Side-chain substitutions in a nanobody against a DUF1905 domain-containing protein

This site on the DUF1905 domain-containing protein poses a mixed chemical problem: a binder must cover aromatic side chains while accommodating polar strand residues and charged lysines. All structures and binding effects described here are computed and would need testing by experiment.

Target sequence: MELAFTGQVIEWRGPSPYYFVPVPEEESADIREVASLATYGWGVIPVDARIGAIEFTTSLFPKDGHYLLPLKAAVRKPQGLSAGDEVAIELTVRL

Starting nanobody sequence: QVQLVESGGGSVQAGGSLRLSCAASGQTSGVIILGWFRQAPGKEREGVAALFRGLSNIYYADSVKGRFTVSLDNAKNTVYLQMNSLKPEDTALYYCAALVRRGGSPVNDTYEYYWGQGTQVTVSA

This is the structural model for those sequences.
Amino acid sequence: MELAFTGQVIEWRGPSPYYFVPVPEEESADIREVASLATYGWGVIPVDARIGAIEFTTSLFPKDGHYLLPLKAAVRKPQGLSAGDEVAIELTVRL
Amino acid sequence: QVQLVESGGGSVQAGGSLRLSCAASGQTSGVIILGWFRQAPGKEREGVAALFRGLSNIYYADSVKGRFTVSLDNAKNTVYLQMNSLKPEDTALYYCAALVRRGGSPVNDTYEYYWGQGTQVTVSA
């Protein structure tokens, strides 16, 4: 399953700060339709992603019926991304 | 390495309650989710309930929603599973599990599960 969307970078200030992009409602619904097949446990879903020229692998984490895409510094900083920025993402859910 | 130690399993009659505990120790800084899986005889292992560390996000399997409650003591890296209104279909080996973020390349992450030994829960009619 391949998806393309824009999302806003958020910072979660827990015990350690994390940066995420929430997957929009429509794309989250598409992912939910395949989640039982794609998950490797607790609704965590392995994905490949691309932002600009940077391709990376990670996992989606379910939250309140939506999904969060983590952004580590090595992905975020070369694109100049900070909390509040909008970013275009291409996402592949591995089935 | 993460070590997981479960306790609290046992036998109860239908409608009863049990509380499972699991303490995580060792290199716990990479642990992002703590929770529970179960495996009944002849069935695949299934995720039951889990909490994200630092996020208030909680996962429950549909079959346990409203009956089971997961909680986390972050300071102790200990996850609990309160199991109420138990049914014979809840009979399984219950595993504590930790999802650990492993850094791979500079841009890529992988996530790996670590498993406890399991604790048996048996619910009789």

Numbering is sequential along each chain, not by an antibody scheme, and all substitutions are in the binder. Initially, binder Ile33, Phe37, Ala50, Tyr59, Ala97 and Tyr113 surround target Trp42, a loop residue. CDR2 meets target Trp12, Phe20 and Phe61, while CDR3 pairs with the strand at target Thr57.

Step 1 assesses L55I, S56D and Y113F; the variant is predicted to outperform the starting design and becomes the current lead. In CDR2, Ile55 trades target Trp12 for Phe61 and Leu68, Asp56 settles against that tryptophan, and both form backbone hydrogen bonds to target Lys63. In CDR3, Phe113 loses the tyrosine's hydrogen bonds but still lies against target Tyr40 and Trp42, suggesting that the hydroxyl is dispensable.

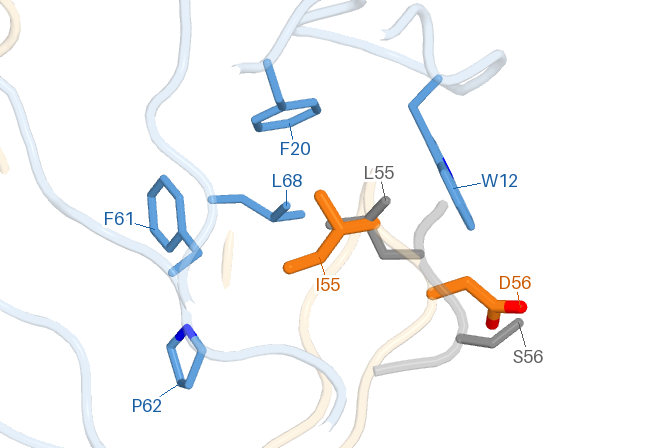
L55I and S56D near target Trp12, Phe20, Phe61 and Leu68, with old side chains gray, new ones orange and target residues blue. Only one of the repeated predictions is pictured each time, with dashes for its possible hydrogen bonds; the text follows the consensus of the predictions, so the two can differ.

In step 2, combining I32L, N57T, L99V and P106W weakens predicted binding. Binder Thr57 lacks the asparagine's hydrogen bond to the backbone of target Pro62, and the shorter binder Val99 no longer reaches target Tyr40. Either loss could outweigh the contacts gained elsewhere.

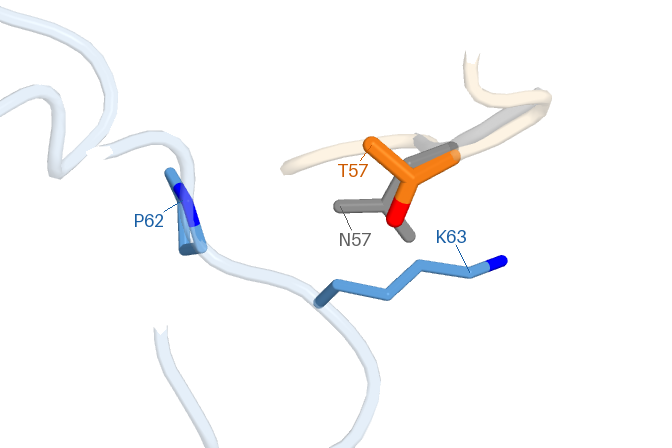
N57T beside target Pro62 and Lys63.

The step 3 mutant, I33H, D56S, Y59F and P106V, is classed as strongly affinity-reducing in the prediction. Binder His33 still meets target Trp42 and Phe61, but its polar ring may suit these hydrophobic surroundings poorly. Binder Ser56 also loses the backbone hydrogen bond to target Lys63.

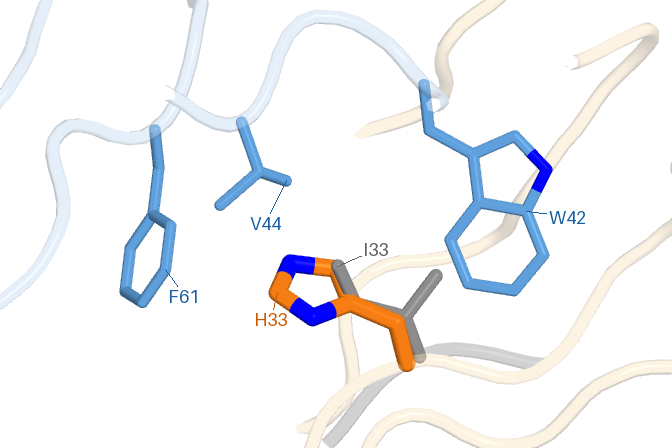
I33H among target Trp42, Val44 and Phe61.

Step 4, Y59S, L99Y and N108L, reads as a large loss for predicted binding. No reliable complex emerges, so explanations rest on the former contacts. Serine removes a ring from beside target Trp42, and leucine cannot reproduce the side-chain hydrogen bonds from binder Asn108 to target Thr57.

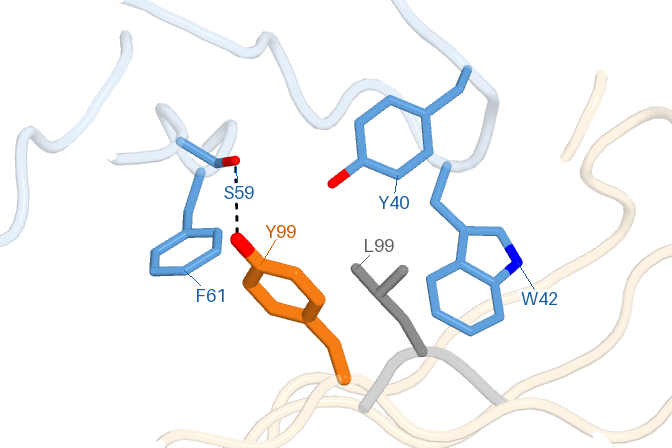
L99Y with target Tyr40, Trp42, Ser59 and Phe61.

The step 5 variant, I33Y, F52L, Y59A and D109N, seems in the model to bind far less strongly than the current lead. Its placement is uncertain. The substitutions reshape side chains that covered target Trp42 and Phe61 and remove the charge that paired binder Asp109 with target Lys72; any could contribute.

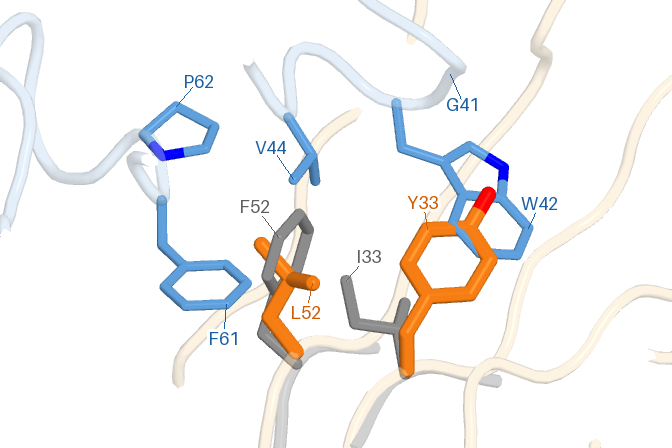
F52L and I33Y laid onto the earlier design's pose, near target Trp42, Val44, Phe61 and Pro62.

Step 6 assesses G35R and Y111R; the binder is predicted to underperform the current lead by a wide margin, with no well-defined binding mode. Arginine may crowd binder position 35, near target Trp42, or poorly replace the ring that rested on target Thr58, Ser59 and Phe61.

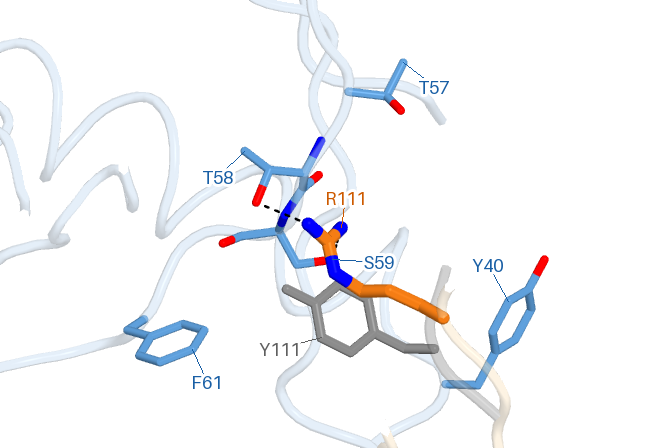
Y111R beside target Thr58, Ser59 and Phe61.

In step 7, G35A, A98G, S105T and F113L together greatly weaken predicted binding. The geometry is unresolved, but losing the binder Phe113 ring beside target Tyr40 and Trp42 is a plausible cause. The other replaced residues only grazed the target, though they may shape the binder itself.

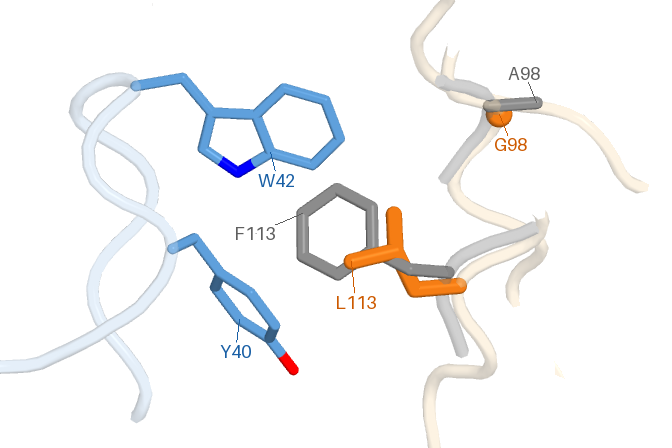
F113L and A98G near target Tyr40 and Trp42.

The step 8 mutant, G35L, L99I, V107I and F113V, is computed to be strongly affinity-reducing and cannot be placed reliably. Again binder Gly35 grows while Phe113 loses its ring. Isoleucine may also disturb the fit that binder Val107 had against target Phe56, Ala74 and Val75.

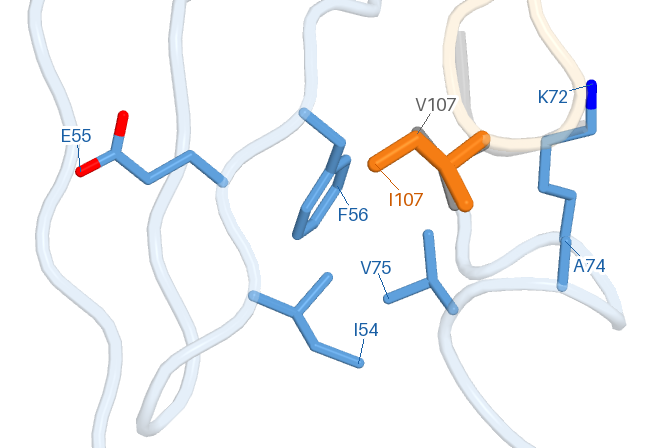
V107I near target Phe56, Ala74 and Val75.

Step 9, I32V, G54R, N57S and P106G, amounts to a gain for predicted binding, and the variant becomes the current lead. Binder Arg54 reaches target Ser16 and Tyr18, while binder Ser57 preserves the hydrogen bond to target Pro62. Binder Gly104 and Gly106 form backbone hydrogen bonds to target Lys72, perhaps because removing proline frees the loop. These gains apparently outweigh the withdrawal of binder Val32 from target Phe61.

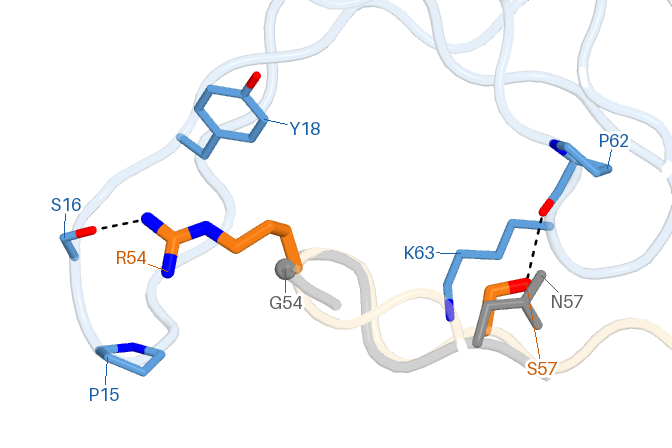
G54R and N57S with target Ser16, Tyr18, Pro62 and Lys63.

The step 10 variant, R101L, G104Q, N108I and F113D, appears by computation to bind far less strongly than the current lead. No trustworthy structure results. Isoleucine lacks the amide that bonded to target Thr57, and aspartate would put a charge against target Tyr40 and Trp42, both probably costly.

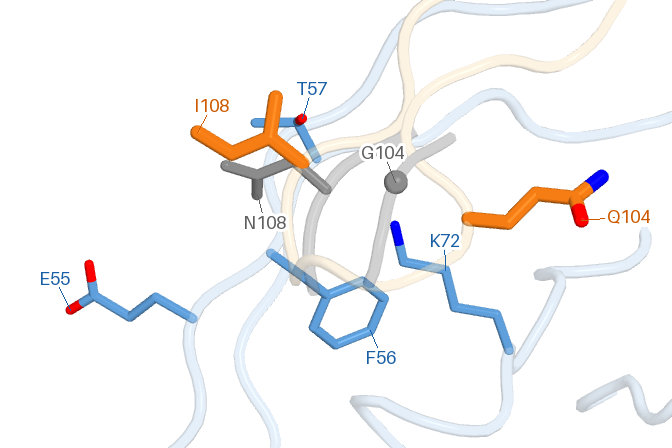
N108I and G104Q near target Thr57 and Lys72.

Step 11 assesses I55L, A98S and G106A; the binder is expected to underperform the current lead. The substituted residues keep their contacts, offering no direct explanation. Indirect shifts may matter, as binder Gly104 releases target Lys72 and binder Val107 leaves target Ile54.

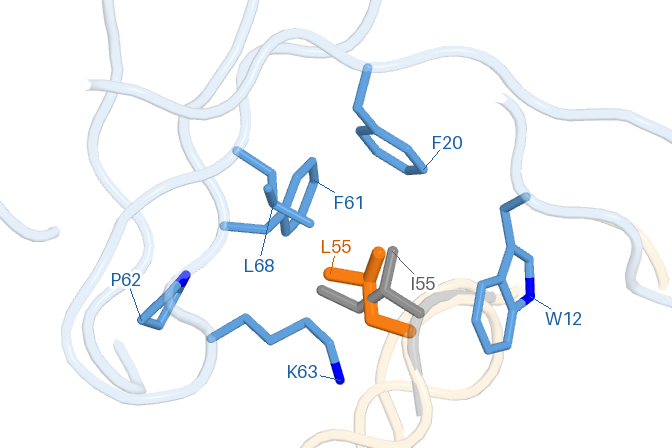
I55L among target Phe20, Phe61, Lys63 and Leu68.

In step 12, F52V, R54M, S57L and G104W sharply weaken modelled binding. Binder Val52 loses the phenylalanine's packing against target Val44, Phe61 and Pro62. The other substitutions give up hydrogen bonds to target Trp12, Ser16, Pro62 and Lys72, so the cost is probably shared.

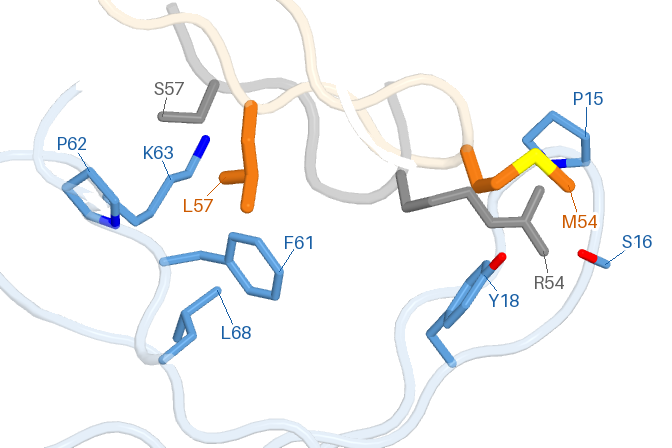
R54M and S57L with target Ser16, Tyr18, Pro62 and Lys63.

The step 13 mutant, Y59I and F113K, has a predicted classification of strongly affinity-reducing. Binder Ile59 moves to target Pro62, and binder Lys113 hydrogen-bonds to the backbone of target Tyr40. Neither covers target Trp42 as the former rings did, which likely explains the decline.

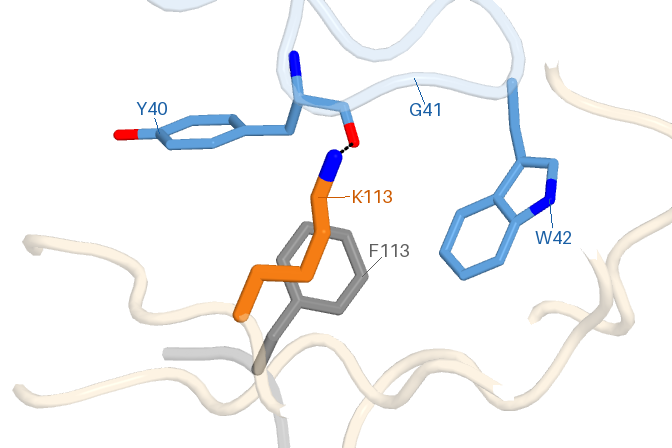
F113K beside target Tyr40, Gly41 and Trp42.

Step 14, R101D and G104P, reads as a gain for computed binding, and both substitutions join the current lead. In CDR3, Arg101 contacted target Tyr18 but held a positive charge near target Lys72; binder Asp101 forms a salt bridge with that lysine instead. Replacing repulsion with attraction plausibly outweighs the loss of backbone hydrogen bonds to it, although the proline's contribution cannot be separated.

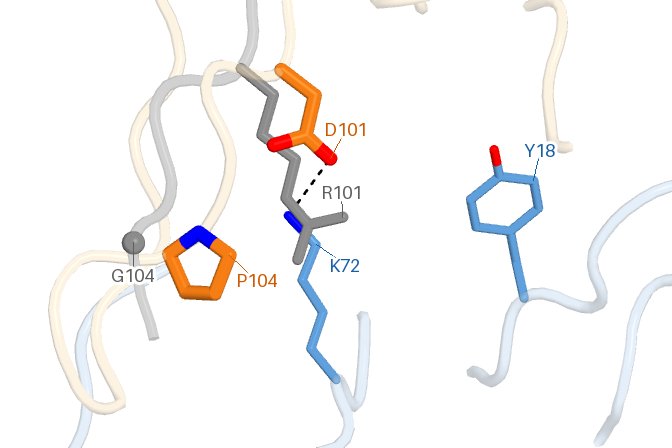
R101D and G104P near target Tyr18 and Lys72.

The step 15 variant, A50V, S57H and L99Y, seems in the prediction to bind far less strongly than the current lead. Its orientation is undetermined. Each substitution adds bulk, beside target Trp42, Pro62 and Tyr40 respectively, so crowding is possible.

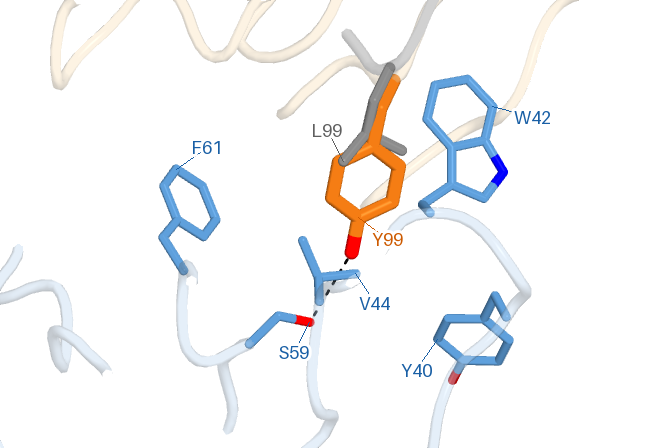
L99Y with target Tyr40, Trp42, Val44 and Phe61.

Step 16 assesses I33V, I55Y, I58T and D101N; the binder is predicted to perform like the current lead, which is retained. Binder Val33 keeps its aromatic partners, and binder Thr58 makes no stable contact. Binder Tyr55 adds packing against target Trp12 and Pro62, and CDR3 regains backbone hydrogen bonds to target Lys72, perhaps offsetting the salt bridge lost with D101N.

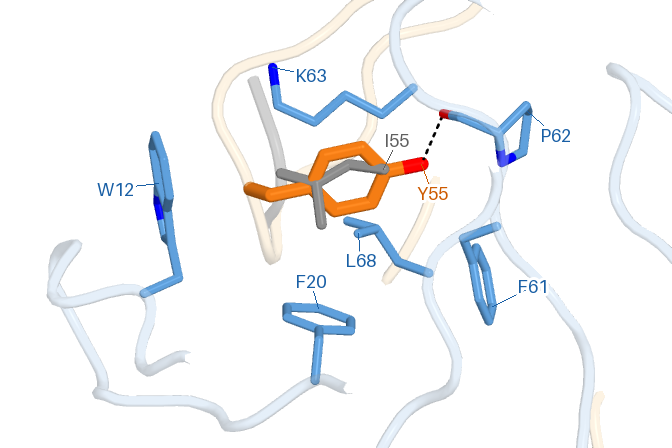
I55Y among target Trp12, Phe20, Phe61 and Pro62.

In step 17, G35L, I55M, S57E and V107W greatly weaken predicted binding, leaving no dependable model of the complex. Tryptophan may be too large for the patch around target Phe56 and Val75. Binder Gly35 is also enlarged, a feature that accompanies a large loss wherever it appears.

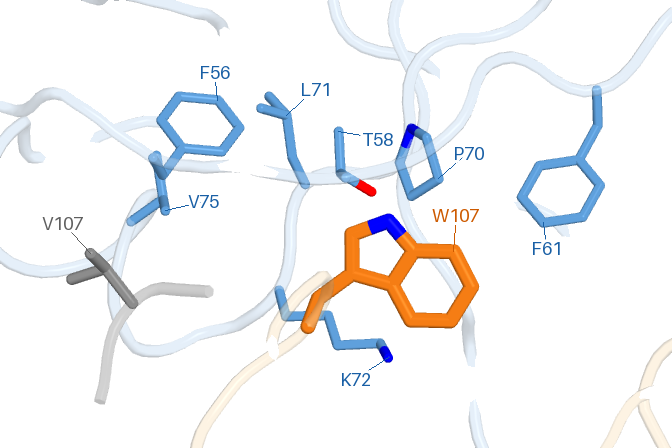
V107W laid onto the earlier design's pose, near target Phe56, Lys72 and Val75.

The best design overall comes from step 14 and carries I32V, G54R, L55I, S56D, N57S, R101D, G104P, P106G and Y113F. It is predicted to bind far better than the starting nanobody, through a confidently modelled interface.

Final sequence: QVQLVESGGGSVQAGGSLRLSCAASGQTSGVVILGWFRQAPGKEREGVAALFRRIDSIYYADSVKGRFTVSLDNAKNTVYLQMNSLKPEDTALYYCAALVDRGPSGVNDTYEFYWGQGTQVTVSA

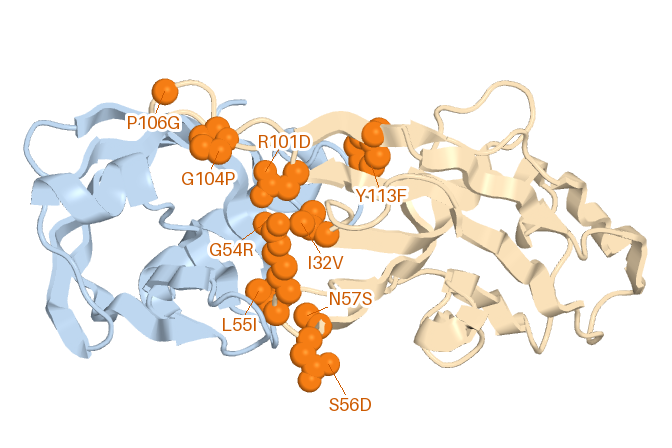
The final complex, with the target pale blue, the binder pale orange and side chains that differ from the start as orange spheres.

Because substitutions always come in groups, preferences at single positions remain inferences. The predictions favor a hydrophobic enclosure for target Trp42 and nearby Tyr40 and Phe61: aromatic rings at binder positions 37, 52, 59, 111 and 113, isoleucine or valine at 33, leucine at 99, and alanine at 50 and 97. In CDR2, they favor a long hydrogen-bonding side chain at 54, isoleucine or possibly tyrosine at 55, aspartate at 56, and serine or asparagine at 57. In CDR3, they favor binder Val107 against target Phe56 and Val75, binder Asn108 bonded to target Thr57, and acidic residues facing target Lys72 from binder position 109 and, less strictly, 101. They disfavor enlarging binder Gly35, placing bulky residues at binder positions 57, 99 or 107, and removing rings or introducing charge around target Trp42.